# Editing a nanobody against a UrcA family protein

The starting design is a nanobody that lies against a largely helical site on its target, a UrcA family protein, using both its framework and its CDR loops.

Target sequence: MRPLTLIAVATSIFTSVSAFAQAQPERLEFRDDVPIEVYLSLLAQVAPPARDGAEAYLAAFQSRCGRAMRTVELRRAFAEADGDPTLMAMVRASHQRDAATLQRLAAQVSCPPRS

Starting design: EVQLLESGGGEVQPGGSLRLSCAASGFTFKDFMMSWYRQAPGKQREWVSTILINGTTHYAESVKGRFTISRDNAKNTLYLQMSSLRAEDTAVYYCAAEQLTLSRGGDFSLIFDDYWGQGTLVTVKP

Folding the sequences together gives this model.
């Protein structure tokens, strides 16, 4: 995850201005270290439907993929260029309070390759 | 240009206290989640503490009850008050800032910005 190509995972939206232009190749990958509940607390402050949609997405991921999603994976799923359209649709469904659509979208959450 | 400048590191005896500061410039500080991370020699970086935009705080279990994160939005400064320091707290401590913004338009999308400081060394002497 340290070279530019490693990736998209670490640097996907950032450009980012600076954090990485100034930094060593190691990039201080704090995304993996932040507990997911801290990140969800941030989402709740900025956009409550984003928090609600993210919780539904995480639950679907756990159910379909058999593991907890890492914080860096959720941040990537929200990224504008490399994001997961299912997550954003779930956020919109949550904003609209459309539980039926949210439930249907949960069934479409995909699992990244294990290895 | 965005800058995060940590200070306040140094040598301290076990059980001692230090206060770290992170002076921020070049961005709207009050709109960012602010965090402290640390990296001990030969170890992976670990998260220490986060303070959210509304002042809500979170702590790693290893520091809970000993460290206090705070922010002063008027001074664009993040703080970490460390007490009851232990040898395992020896590390380079990094300030980090993250913003999450809603993009404009009809669709609901999020934009992330991340910034990091250069670090300040804390050494707890055995």
């Amino acid at each position: 995850m340290r070279p530019l190509t490693l990736i998209a995972v670490a640097t996907s939206i950032f450009t980012s201005v600076s954090a990485f232009a100034q930094a060593q190749p190691e990039r201080l990958e704090f995304r993996d270290d932040v507990p997911i509940e801290v990140y969800l607390s941030l989402l709740a402050q900025v956009a409550p439907p984003a928090r609600d949609g993210a919780e539904a997405y995480l639950a679907a991921f756990q159910s379909r993929c058999g593991r907890a999603m890492r914080t860096v994976e959720l941040r990537r799923a929200f990224a504008e260029a490399d994001g997961d359209p299912t997550l954003m649709a779930m956020v919109r469904a949550s904003h609209q309070r459309d539980a039926a659509t949210l439930q249907r979208l949960a069934a479409q959450v995909s699992c990244p390759p294990r290895s | 240009e965005v800058q995060l400048l940590e200070s306040g590191g140094g040598e301290v005896q076990p059980g001692g206290s230090l206060r770290l500061s992170c002076a921020a410039s070049g961005f709207t500080f009050k709109d960012f989640m602010m965090s402290w991370y640390r990296q001990a020699p030969g170890k992976q970086r670990e998260w220490v503490s986060t303070i959210l935009i509304n002042g809500t705080t979170h702590y790693a279990e290893s520091v809970k009850g000993r460290f206090t994160i705070s922010r002063d939005n008027a001074k664009n400064t993040l703080y970490l008050q460390m007490s009851s320091l232990r040898a395992e707290d020896t590390a380079v401590y990094y300030c980090a800032a993250e913003q999450l913004t809603l993009s404009r338009g009809g669709d609901f999308s999020l934009i992330f910005d991340d910034y990091w400081g250069q670090g300040t060394l804390v050494t707890v002497k055995p």

The binder's framework residues Tyr37, Arg45 and Trp47 hold the target loop running from Phe30 to Pro35. CDR2 follows the target helix bearing Val38 and Gln45, while CDR3 reaches target Arg75, Phe78 and Val91. Numbering is sequential along each chain and follows no antibody scheme.

All structures, and all verdicts on whether an edit helps, hurts or changes nothing, are computed rather than measured. Each candidate is made from the current lead, initially the starting design, and compared with it.

## T50V, L52I and S109T

In CDR2, Thr50 rests on target Val38 and Leu52 on target Ser41 and Gln45. In CDR3, Ser109 grazes target Glu80 and Met88. What do these conservative edits do?

Result: They are predicted to impair binding and are dropped. No reliable pose emerges, so contacts cannot explain the loss.

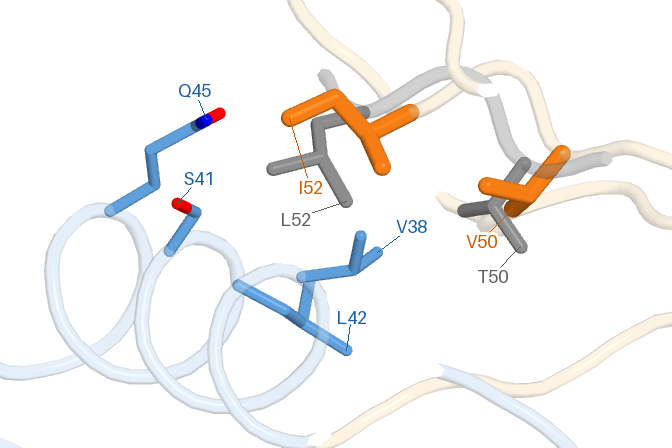
L52I and T50V near target Val38, Ser41, Leu42 and Gln45, with old side chains gray, new ones orange and target residues blue. Each close-up shows one of several predicted models, with close polar atoms joined by dashes; some don't hold up in repeat predictions, and the text doesn't count them.

## I53P

Ile53 in CDR2 hydrogen-bonds through its backbone to target Gln45. How does proline fare here?

Result: The modelled interface improves greatly, and this candidate becomes the current lead. Pro53 settles against target Leu42, and in the shifted pose the framework gains hydrogen bonds to target Arg31 and Asp33. Proline restricts the backbone, which may hold CDR2 in a shape that suits the helix.

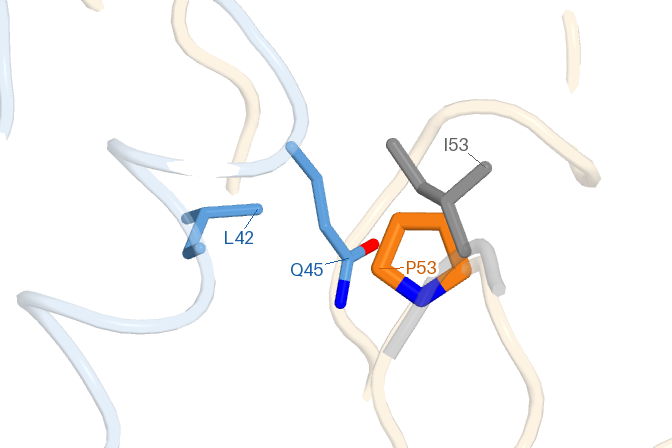
I53P beside target Leu42 and Gln45.

## N54S, L100Y and D107Y

Asn54 in CDR2 hydrogen-bonds to target Gln45. In CDR3, Leu100 contacts target Leu43 and Val46, and Asp107 skims target Arg92. What follows when all three change?

Result: The candidate comes out far behind in the prediction. Ser54 keeps the hydrogen bond, Tyr100 meets target Leu42 and Val46, and Tyr107 brushes target Met88, but the pose moves and binder Tyr37 loses its bond to target Asp33. Tyr100 may be too bulky, though its effect is not isolated.

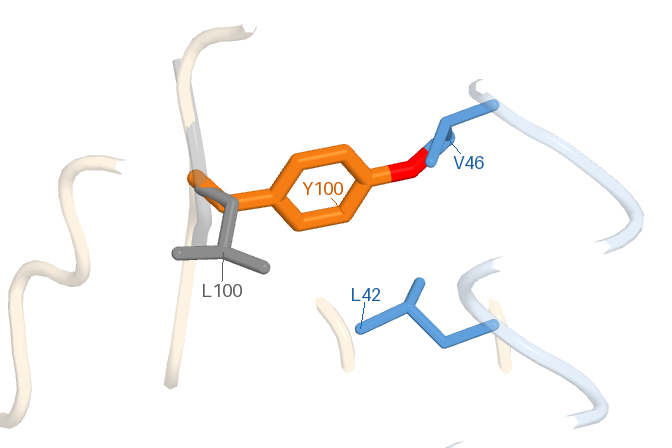
L100Y near target Leu42 and Val46, with the old binder overlaid on the new pose.

## D107P, F108Y and L110F

In CDR3, Asp107 lightly touches target Arg92, Phe108 lies against target Val91 and Arg92, and Leu110 meets target Phe78 and Met88. Do a proline and larger side chains matter?

Result: Predicted binding is about the same, so the current lead stays. Tyr108 hydrogen-bonds to target His95 and Phe110 reaches target Leu43, Val46 and Ala50. The shifted framework loses a backbone bond to target Arg31, so gains and losses may cancel.

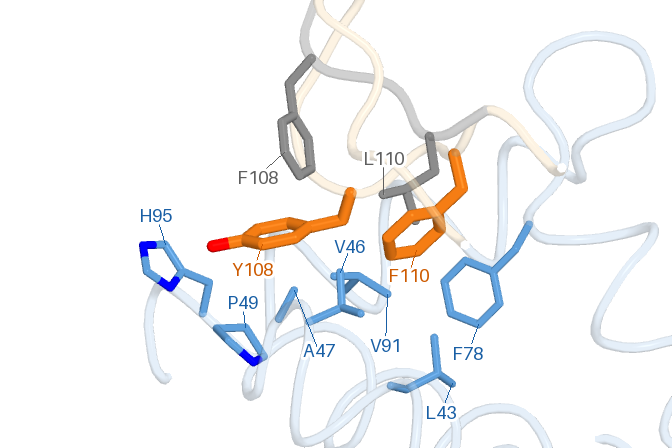
F108Y and L110F among target Leu43, Val46, Phe78, Val91 and His95, with the old binder overlaid on the new pose.

## F108P

Besides contacting target Val91 and Arg92, binder Phe108 makes a backbone hydrogen bond to that arginine. Can proline take its place?

Result: The edit is expected to reduce affinity. Pro108 still touches both residues, but the bond goes and the pose shifts. A small ring probably covers this surface less well than an aromatic one.

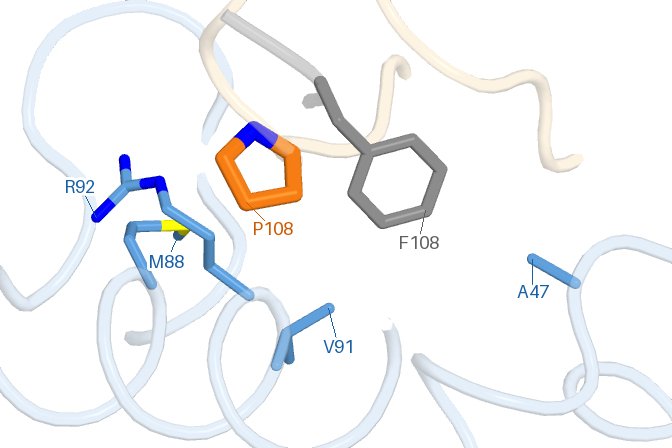
F108P near target Met88, Val91 and Arg92.

## T101I

Thr101 in CDR3 makes only glancing contact with target Val46. What does a more hydrophobic residue bring?

Result: The modelled interface deteriorates. Ile101 finds no lasting contact, and binder Phe108 no longer leans on target Arg92. The effect may be indirect, through loop shape.

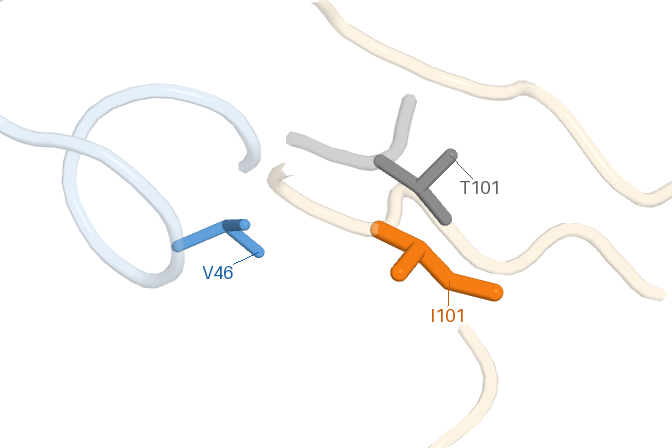
T101I beside target Val46.

## P53A

Binder Pro53 sits against target Leu42. How does alanine compare?

Result: It is predicted to diminish binding sharply. Ala53 only grazes target Gln45, and the framework bonds to target Arg31 and Asp33 that arrived with proline disappear. This suggests that the ring helps seat the whole binder.

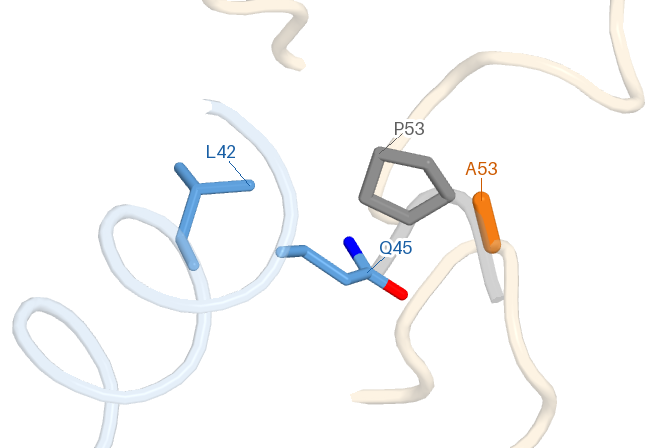
P53A beside target Leu42 and Gln45.

## L100M

Binder Leu100 nestles against target Leu43 and Val46. What happens with the longer, more flexible methionine?

Result: This candidate comes out behind in the prediction. Met100 adds contacts with target Tyr39 and Leu42, but the pose shifts and framework bonds to target Arg31 and Asp33 are lost. The local gain apparently fails to repay the distant cost.

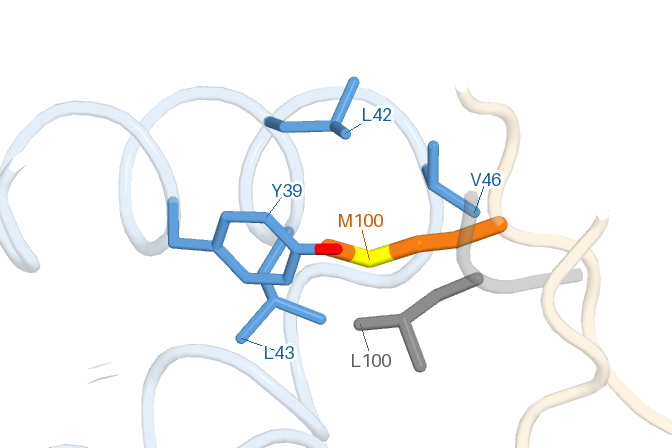
L100M among target Tyr39, Leu42, Leu43 and Val46.

## N54L

Binder Asn54 both touches and hydrogen-bonds to target Gln45. Does the similarly sized leucine suit this spot?

Result: The edit is predicted to impair binding. Leu54 keeps the contact, but its nonpolar side chain cannot form the bond. That probably contributes, along with lost framework bonds to target Arg31 and Asp33.

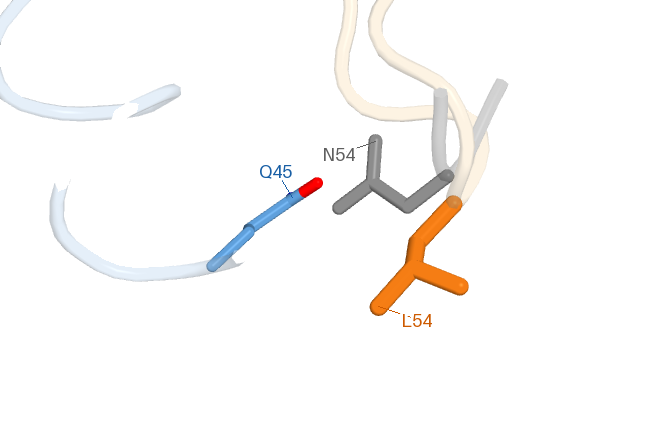
N54L beside target Gln45.

## R104P, G106S and S109H

In CDR3, Arg104 and Gly106 have no stable target contact, and Ser109 brushes target Met88 and Arg92. What comes of editing this loosely engaged stretch?

Result: The edits are expected to enhance affinity, and all three join the current lead. His109 lies against target Glu80 and Met88, Ser106 skims target Arg92, and Pro104 stays unengaged. Better surface coverage and a stiffer loop are both plausible, but no single edit can take the credit.

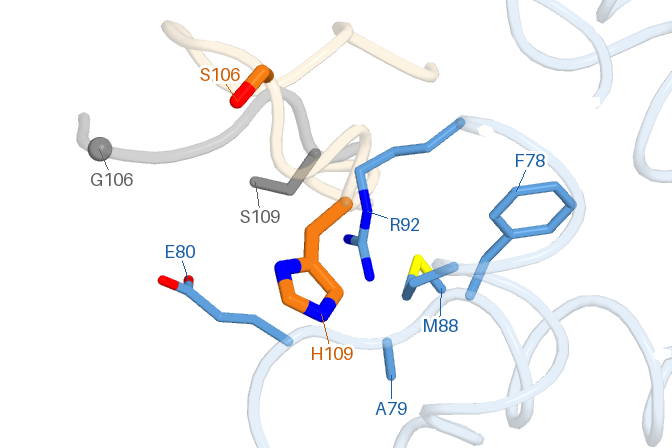
S109H and G106S near target Glu80, Met88 and Arg92.

## S35Y, T50S and L110I

Ser35 in CDR1 grazes target Val34, and binder Thr50 rests on target Val38. Binder Leu110 contacts target Phe78 and shares a backbone hydrogen bond with it. How does this combination fare?

Result: The modelled interface deteriorates markedly. Tyr35 bonds to target Arg75, but Ser50 scarcely reaches target Val38, Ile110 lacks the backbone bond, and binder Tyr37 loses its bonds to target Arg27 and Asp33. The new tyrosine may crowd the framework, though any of the edits could be responsible.

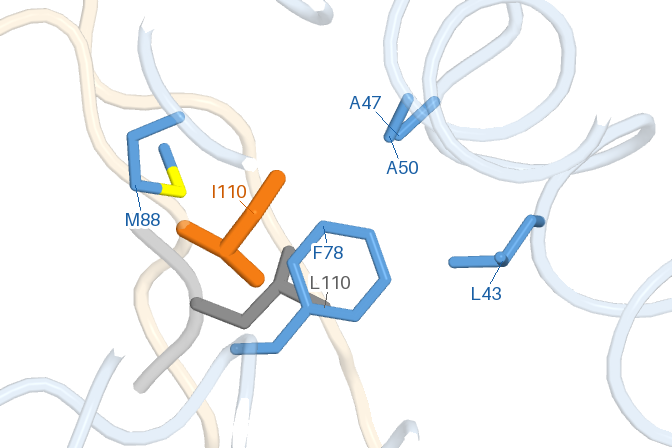
L110I near target Leu43, Phe78 and Met88.

## P53S, E98D and H109E

Binder Pro53 meets target Leu42. In CDR3, Glu98 forms salt bridges with target Arg27 and Arg75, and His109 touches target Glu80 and Met88. What do these polar replacements do?

Result: They are predicted to impair binding severely, leaving no trustworthy pose. Possible causes include a looser CDR2, a shorter reach to the arginines, and repulsion between Glu109 and target Glu80.

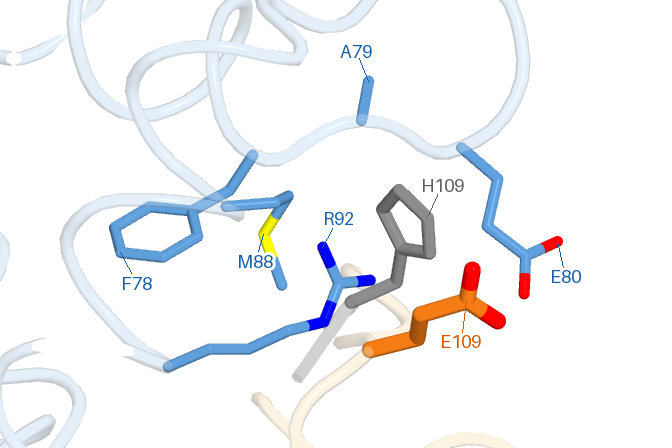
H109E near target Glu80, Met88 and Arg92.

## T50W

Binder Thr50 lies against target Val38. What does tryptophan make of this hydrophobic neighbor?

Result: The candidate falls far behind in the prediction. There is no dependable pose to inspect, but the large ring may simply lack room.

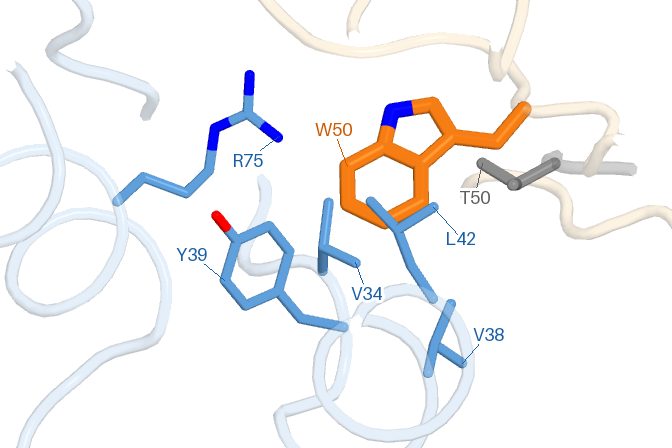
T50W near target Val34, Val38, Tyr39 and Leu42.

## Q99R

Gln99 in CDR3 has no persistent contact with the target. Does arginine make a difference?

Result: It is predicted to boost binding and enters the current lead. Arg99 has no steady partner on the target either, yet binder Met33 and Glu98 now touch target Tyr39, and binder Phe112 touches target Phe78. The benefit seems indirect, perhaps through the way CDR3 is held.

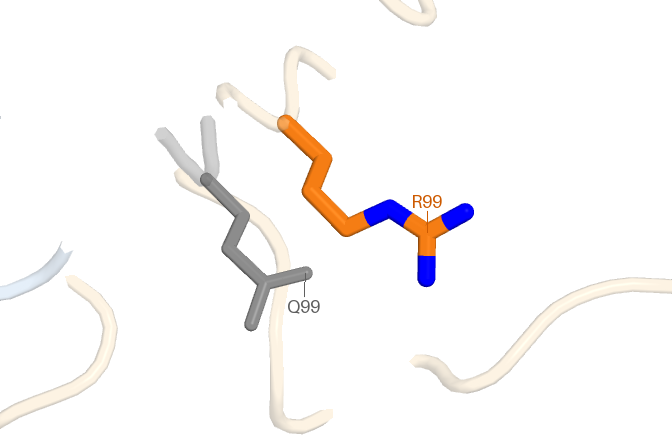
Q99R, with no target residue close enough to be drawn.

## H58I

His58 in CDR2 leans on target Val38. Is isoleucine a suitable partner for that valine?

Result: The edit is expected to reduce affinity greatly. Ile58 still meets the valine, but the pose shifts and the framework loses hydrogen bonds to target Gln24 and Arg27. The local contact does not explain so large a loss.

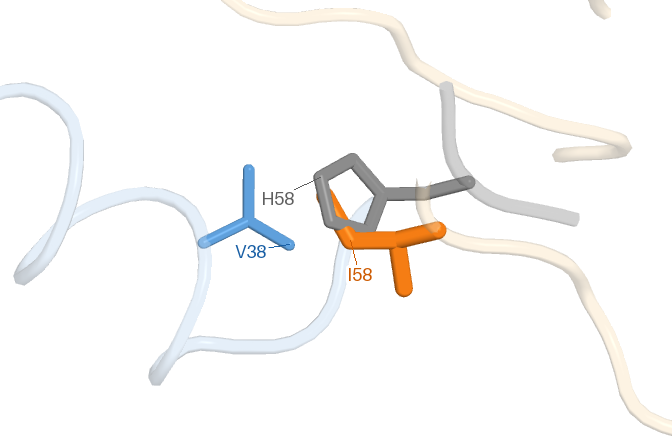
H58I beside target Val38.

## T50K, L110F and F112I

Binder Thr50 now only brushes target Val34 and Val38. In CDR3, Leu110 keeps its backbone bond to target Phe78, and Phe112 covers target Arg75, Phe78 and Ala79. How do these edits play out?

Result: The modelled interface deteriorates substantially. Lys50 meets target Val34, and Phe110 reaches target Leu43 and Ala50 but loses the backbone bond. Ile112 retains only target Ala79, and binder Tyr37 loses hydrogen bonds as the pose moves. These losses probably outweigh the gains, though the edits cannot be judged separately.

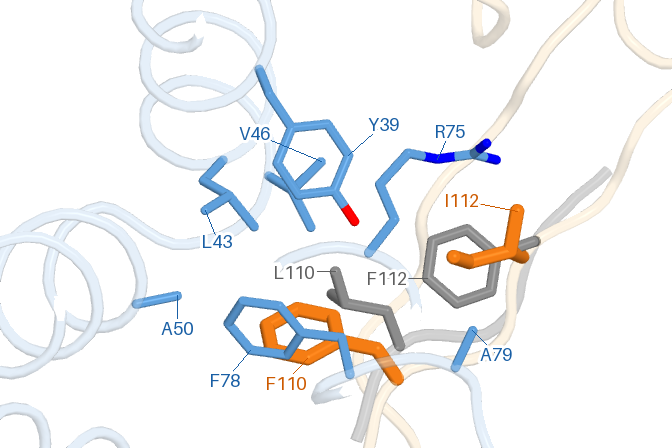
L110F and F112I among target Leu43, Ala50, Arg75, Phe78 and Ala79.

## E98K

Binder Glu98 pairs with target Arg27 and Arg75 and hydrogen-bonds to target Tyr39. What does reversing its charge do?

Result: The edit is predicted to diminish binding steeply. The salt bridges and hydrogen bond vanish, and Lys98 puts a positive charge near target Arg75, likely turning attraction into repulsion.

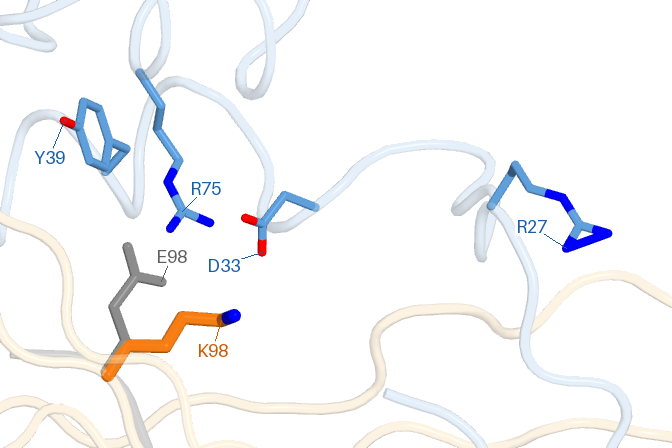
E98K near target Arg27, Asp33, Tyr39 and Arg75.

## D114E

Asp114 in CDR3 forms a salt bridge with target Arg27. What if the charge stays and the side chain grows by one carbon?

Result: This candidate comes out far behind in the prediction. Glu114 holds no stable target contact, the pose shifts, and binder Tyr37 also loses its bond to that arginine. Reach appears to matter as well as charge.

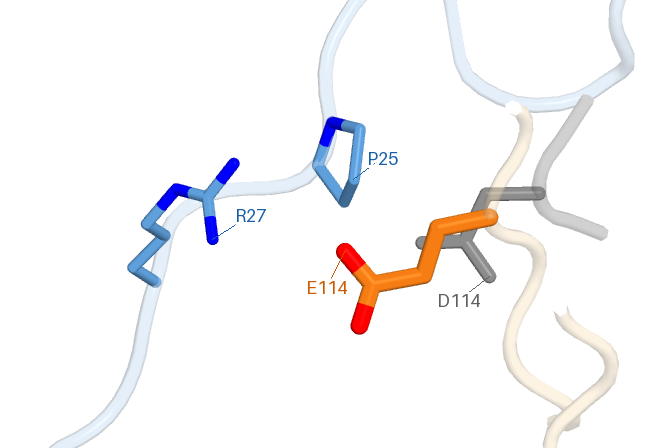
D114E beside target Pro25 and Arg27.

## What this target wants from a binder

The best design overall carries I53P, Q99R, R104P, G106S and S109H, and comes out far ahead of the starting design in the prediction.

Final design: EVQLLESGGGEVQPGGSLRLSCAASGFTFKDFMMSWYRQAPGKQREWVSTILPNGTTHYAESVKGRFTISRDNAKNTLYLQMSSLRAEDTAVYYCAAERLTLSPGSDFHLIFDDYWGQGTLVTVKP

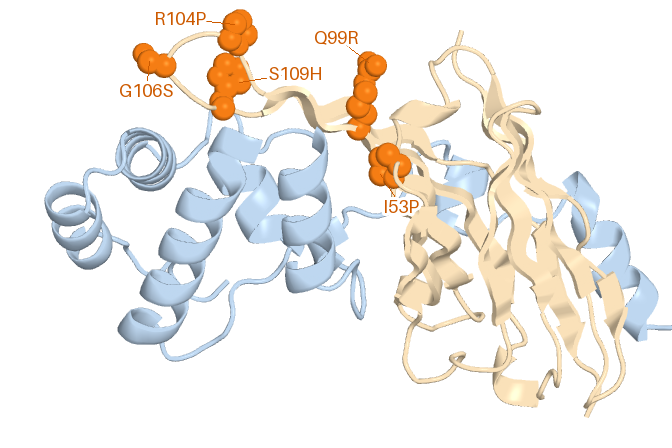
The final complex, with the target pale blue, the binder pale orange and side chains that differ from the start as orange spheres.

The predictions favor a binder whose framework Tyr37, Gln44, Arg45 and Trp47 stay seated on the target stretch from Gln24 to Pro35. Many losing candidates gave up hydrogen bonds there, even when the edit lay elsewhere.

Along the target helix from Val38 to Val46, they favor the binder's rigid Pro53, hydrogen-bonding Asn54, His58 and aliphatic Leu100. Every candidate that replaced binder Thr50 lost ground, although only tryptophan was tried alone.

Target Arg27 and Arg75 appear to call for acids of suitable length, supplied by binder Glu98 and Asp114. The target surface around Phe78, Met88 and Val91 suits the binder's aromatic Phe108 and Phe112 together with His109 and Leu110. Binder Arg99 seems to help without direct contact.

The predictions argue against a positive charge at binder position 98, a longer acid at 114, great bulk at 50 and removal of the proline at 53. They also discourage hydrophobic swaps at 54, 58 and 101, and any extra local contact that comes at the expense of the framework's hold.